Researcher: The target is a GYD domain-containing protein: MRTLLQVELDTEASNKLISNGELQQTMGELMGTLKPEAAYFYAMNGHRAMTLVVDLPDESSIVTACEPFWLTLQARVTAVPCMNADDLTSGLGRLPRA

The starting minibinder is: SEEERLLNLGKDVVFNIEMAALQKDGPYATTKLSREQLAAAVLAEGRKIAAEFNLTDAQKERVIELGLEIMVSAVAKQKAKLAAS

Predicted complex (target, then binder):
Amino acid sequence: MRTLLQVELDTEASNKLISNGELQQTMGELMGTLKPEAAYFYAMNGHRAMTLVVDLPDESSIVTACEPFWLTLQARVTAVPCMNADDLTSGLGRLPRA
Amino acid sequence: SEEERLLNLGKDVVFNIEMAALQKDGPYATTKLSREQLAAAVLAEGRKIAAEFNLTDAQKERVIELGLEIMVSAVAKQKAKLAAS
């Protein structure tokens, strides 16, 4: 299932990883595990942030996807089912006729 | 404080450079850059942040200085970690 992960990093935790030179390794491992179809990095609400679009096979995969963000980056993670244009078109085609 | 704000912006410079490098060239891409290339990256990103936050020239120079110090130190630590593996 296509899932949008919106991640806001804890400032102190991410500062530590940046200063210790561990950010590249941490993020590289996360990207290698999640293999997102899209990744965007930015600042939001005063925090370093990212949005990842990932394919999660089931609801229990939320735990394995979020755990590294929670533990290593002390991040706030929001996981939301999402659609690309084809998914949206398919869903709209299943609506009752007006 | 202002110095804490400028330090955090310096870390934002490093974060942005490292994430862009990771996305484009994979993990540890910044360890392959020369010091001159790192300085150029920090200067370019520091200018973007200075424009985004309407920093004075003095504030911009401090952010770039802090960003470069952090970037060089982080890359040195990353290289030492790779050599120890």
């Amino acid at each position: 299932m296509r899932t949008l992960l919106q991640v806001e990093l804890d400032t102190e935790a991410s500062n530590k990883l940046i200063s210790n030179g561990e950010l590249q390794q941490t993020m590289g491992e996360l990207m290698g595990t999640l293999k997102p179809e899209a990744a965007y990095f930015y600042a939001m609400n005063g925090h370093r942030a990212m949005t990842l679009v990932v394919d999660l096979p089931d609801e229990s995969s939320i735990v394995t996807a979020c755990e590294p963000f929670w533990l290593t980056l002390q991040a706030r993670v929001t996981a939301v089912p999402c659609m690309n244009a084809d998914d949206l078109t398919s869903g709209l085609g299943r609506l009752p006729r007006a | 404080s202002e110095e804490e704000r400028l330090l955090n912006l310096g870390k934002d410079v490093v974060f942005n450079i490292e994430m862009a490098a990771l996305q484009k060239d994979g993990p540890y891409a910044t360890t392959k850059l020369s010091r001159e290339q790192l300085a150029a990256a920090v200067l370019a990103e520091g200018r973007k942040i200075a424009a985004e936050f309407n920093l004075t020239d003095a504030q911009k120079e401090r952010v770039i200085e802090l960003g470069l110090e952090i970037m060089v130190s982080a890359v040195a630590k990353q290289k030492a970690k790779l050599a120890a593996s």

Modeller: All structures and binding changes here are computational predictions, not experimental observations.

Researcher: Can you tell me whether E18R+M19I improves or worsens predicted binding?

Modeller: It worsens it greatly, so the starting design remains our template. Binder E18 ordinarily meets target L23 and Q24, while M19 rests against target L23, M27 and F41. The mutant cannot be placed reliably, leaving the cause unclear.

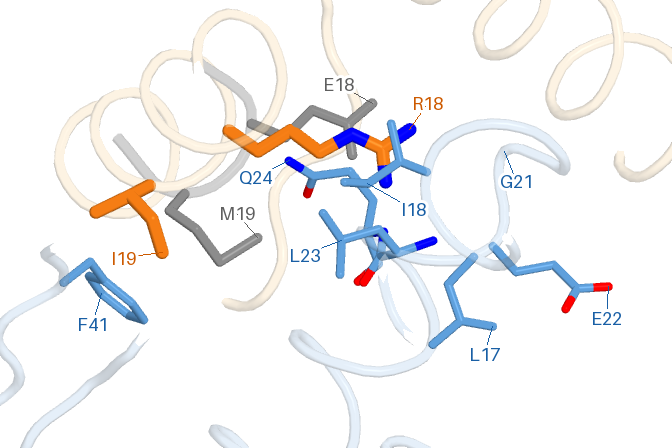
E18R+M19I is overlaid on the template's pose, with old side chains gray, new ones orange and target residues, including L23, Q24 and F41, blue. Throughout, dashed lines are the polar contacts of just the one model drawn; the discussion ignores those that don't recur across predictions.

Researcher: Will the target be bound less tightly after K11Y?

Modeller: No, it is predicted to be bound much more tightly. On helix 1, tyrosine keeps lysine's contacts with target N15 and I18 and also reaches S19. Its broad ring probably covers this helical surface better. K11Y joins the template.

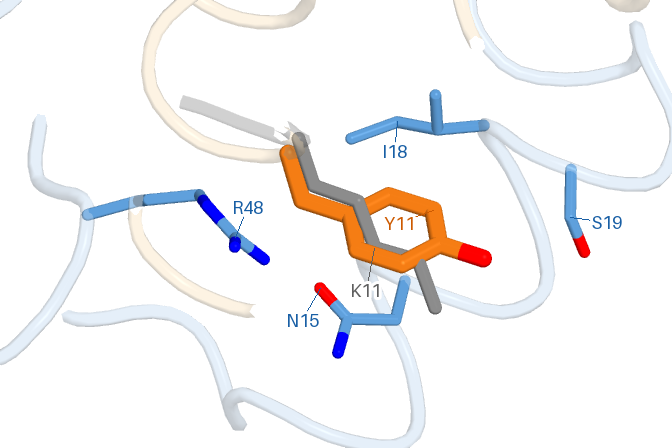
K11Y is shown beside target N15, I18 and S19.

Researcher: How would F15L+K77A change engagement with the target?

Modeller: It weakens predicted engagement. Leucine keeps phenylalanine's contacts with target I18, L23 and R48 but misses L9. On helix 3, alanine loses lysine's hydrogen bond to the target's S19 backbone. Either mutation could be responsible.

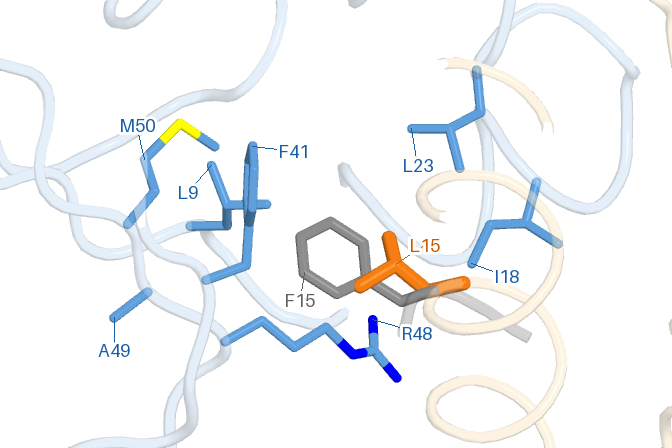
F15L is shown among target L9, I18, L23 and R48.

Researcher: Tag F15I+K77E as better, worse or a tie.

Modeller: Much worse, by prediction. These positions again lose their contacts with target L9 and S19. Isoleucine's branching may fit poorly, or the new glutamate may repel target E22.

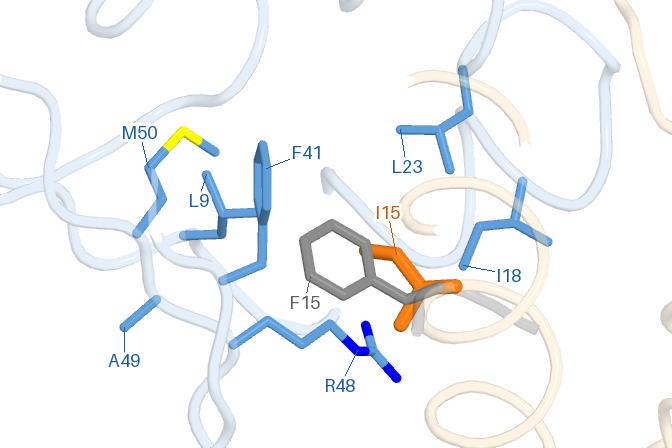
F15I is shown among target L9, I18, L23 and R48.

Researcher: Does F15E+E18N improve or worsen binding?

Modeller: Predicted binding worsens sharply, and no dependable arrangement emerges. Binder F15 and E18 both normally touch target L23. Placing a charge in F15's largely nonpolar site is plausibly costly, though E18N may contribute.

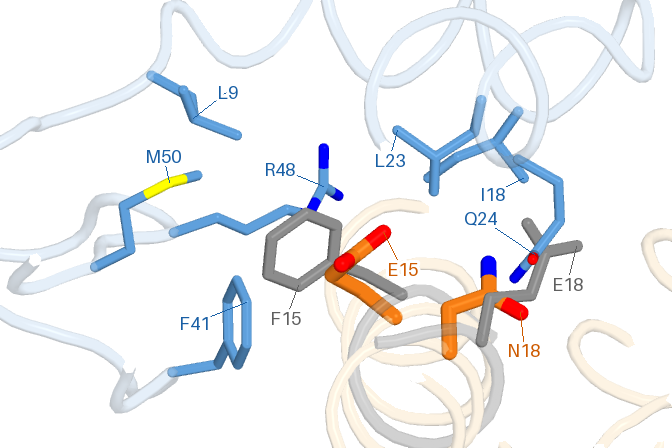
F15E+E18N is overlaid on the template's pose near target I18, L23 and Q24.

Researcher: Will D12Q+L22S loosen the hold on the target?

Modeller: Yes, considerably, the predictions say. Binder D12's salt bridge with target R48 gives way to a glancing contact. Serine trades leucine's packing against target M27 for a hydrogen bond to Q24, apparently too little compensation.

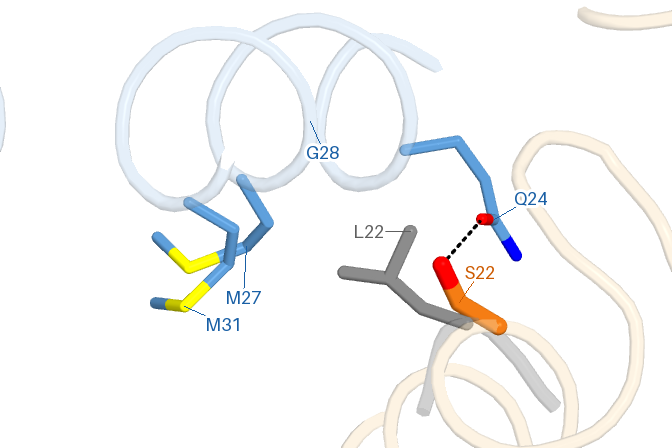
L22S is shown beside target Q24, M27 and G28.

Researcher: How would D12Q+E18Y affect engagement?

Modeller: Modelled engagement becomes far weaker. The salt bridge with target R48 disappears again. Tyrosine still lies against target L23 and Q24, but binder positions 18 and 28 lose their backbone hydrogen bonds to Q24.

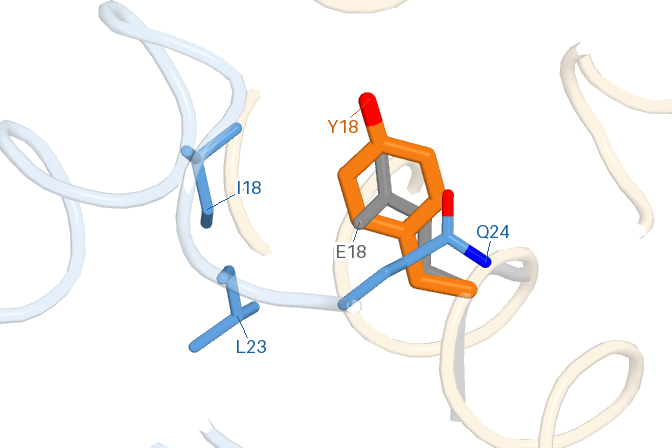
E18Y is shown beside target I18, L23 and Q24.

Researcher: Is V13L+A29S better, worse or a tie?

Modeller: Better, as computed, and both mutations enter the template. In the binder's loop, A29 only grazes target Q24, whereas serine hydrogen-bonds to it through side chain and backbone. That may explain the gain, although V13L, which has no lasting target contact, could act indirectly.

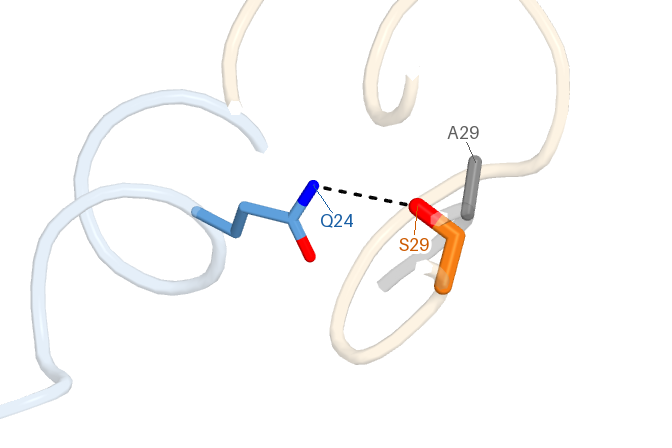
A29S is shown beside target Q24.

Researcher: Can you tell me whether P27S improves or worsens binding?

Modeller: It worsens predicted binding. Proline merely brushes target Q24 and Q25, but with serine there, neighbouring binder Y28 loses its hydrogen bonds to them. Proline's rigidity probably holds the loop in shape.

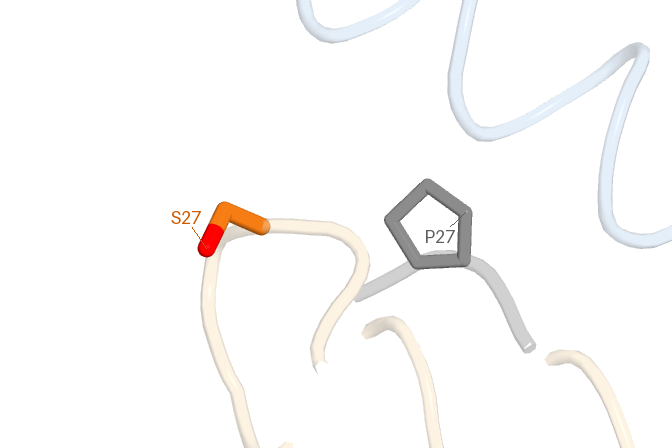
P27S is shown with the old binder overlaid on the new pose.

Researcher: Will the target be bound less tightly after F15W+A74L?

Modeller: Yes, far less tightly in the model. Tryptophan reaches target M27 and M50 but leaves I18, while leucine settles against target G21. Binder E18 loses its backbone bond to target Q24, and binder L22 loses packing. The added bulk may displace the binder.

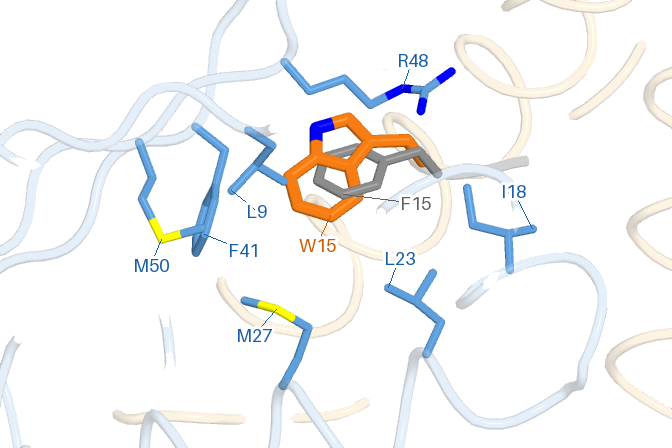
F15W is shown among target I18, L23, M27 and M50.

Researcher: How would L13V+Y28G change engagement?

Modeller: It strengthens predicted engagement, so the template takes G28 and reverts to V13, still without a stable target contact. Glycine gives up tyrosine's contacts with target Q25 but keeps the backbone bond to Q24. Binder D12 gains packing against target A43 and hydrogen bonds to the N45 and G46 backbone. A trimmer loop may let the binder seat better, but neither mutation is isolated.

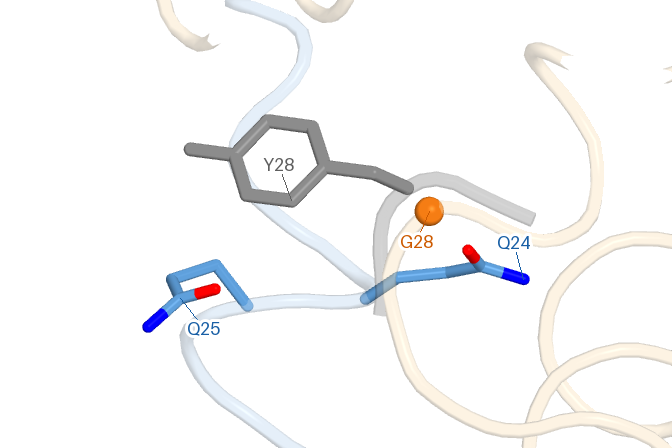
Y28G is shown beside target Q24 and Q25.

Researcher: Tag L22F+Q78K as better, worse or a tie.

Modeller: A predicted tie, so the template stays. Phenylalanine keeps leucine's contacts and adds target M31, while lysine hydrogen-bonds to target Q24, which glutamine only skims. Extra contacts need not bring a gain.

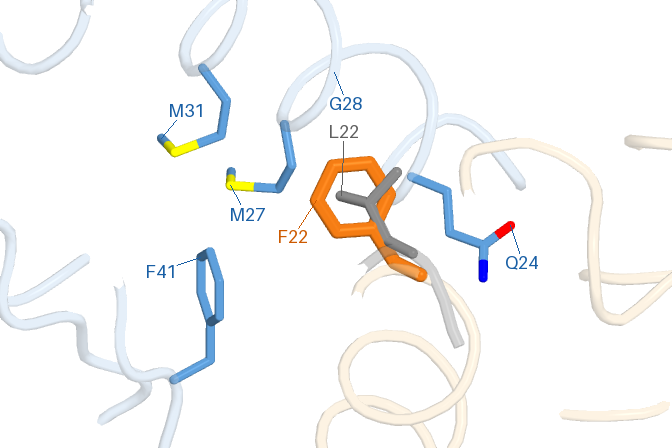
L22F is shown beside target Q24, M27, G28 and M31.

Researcher: Does G28P+Q78E improve or worsen binding?

Modeller: It greatly worsens computed binding. Proline lacks an amide hydrogen, and glycine's backbone bond to target Q24 vanishes. Binder D12 also lets go of target A43, N45 and G46. The glutamate lies against target G21, perhaps unfavorably near E22.

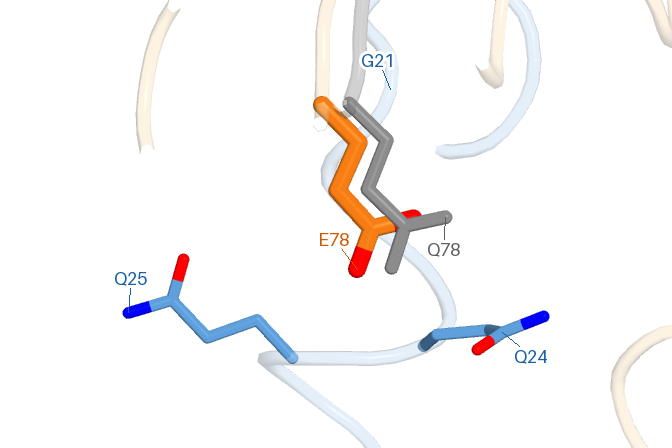
Q78E is shown beside target G21, Q24 and Q25.

Researcher: Will the target be held less tightly after A21E+K48I?

Modeller: Yes, according to the prediction. Before and after, binder position 21 hardly reaches target Q24 and position 48 has no persistent target contact, so local contacts don't explain it. Binder D12 does lose target A43, N45 and G46, suggesting an indirect effect.

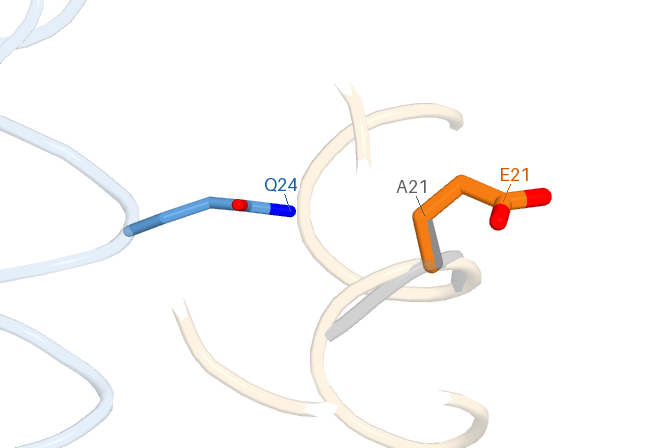
A21E is shown beside target Q24.

Researcher: How would D12I+P27N alter engagement?

Modeller: Expected engagement weakens greatly. Isoleucine touches target A43 and R48 but cannot reproduce aspartate's salt bridge or hydrogen bonds. Asparagine loses proline's light contacts and may also slacken the loop.

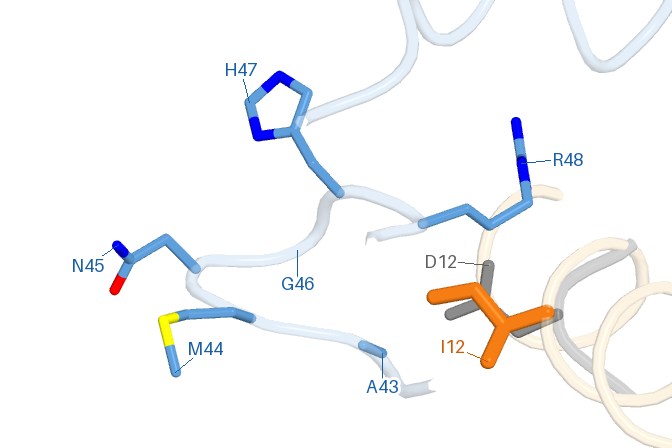
D12I is shown beside target A43, N45, G46 and R48.

Researcher: Is D12N better, worse or a tie?

Modeller: Worse, by prediction. Asparagine hydrogen-bonds to target R48, but the salt bridge and the bonds to target N45 and G46 are gone. Since the side chains are similar in size, aspartate's charge probably matters.

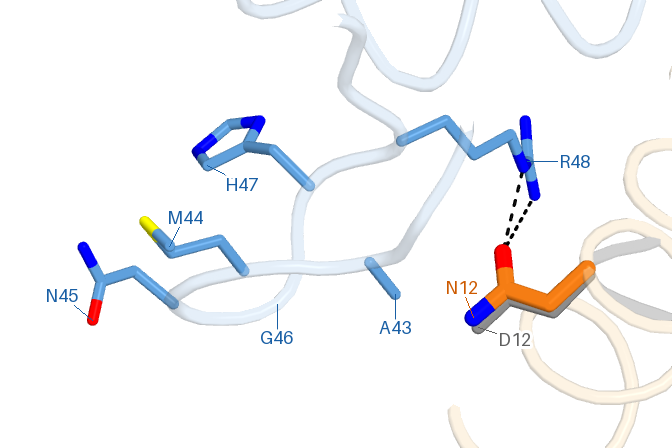
D12N is shown beside target N45, G46 and R48.

Researcher: Which design ranks best overall?

Modeller: The K11Y+Y28G+A29S mutant, with a confidently modelled interface and far better predicted binding than the start: SEEERLLNLGYDVVFNIEMAALQKDGPGSTTKLSREQLAAAVLAEGRKIAAEFNLTDAQKERVIELGLEIMVSAVAKQKAKLAAS

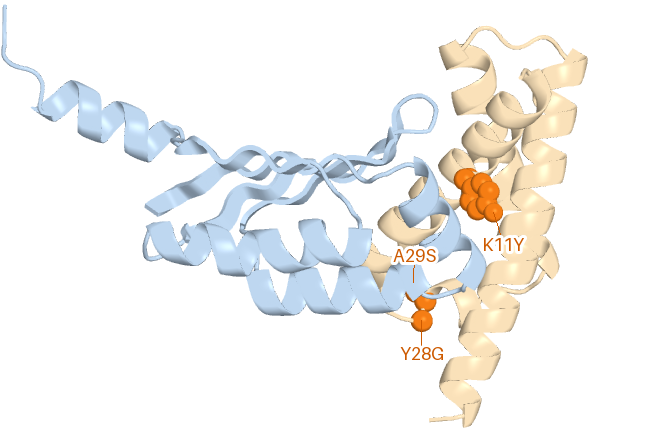
The whole complex is shown with the target pale blue, the binder pale orange and K11Y+Y28G+A29S as orange spheres.

Researcher: What does this target want from a binder?

Modeller: Along helix 1, the predictions favor tyrosine at 11 against target N15, I18 and S19, and negatively charged aspartate at 12 facing target R48. Nonpolar binder V14, F15, M19 and L22 cover the patch around target I18, L23 and M27, with phenylalanine apparently tolerated at 22.

Target Q24 takes hydrogen bonds from binder E18's backbone and from the loop, where the favored combination is rigid P27, small G28 and hydroxyl-bearing S29. On helix 3, positively charged K77 and K81 meet target S19, N20 and E22.

The predictions argue against neutralizing binder D12 or replacing P27. Mutants that replace binder F15, E18 or K77, or put proline at 28, also fare poorly, though that evidence comes only from paired mutations.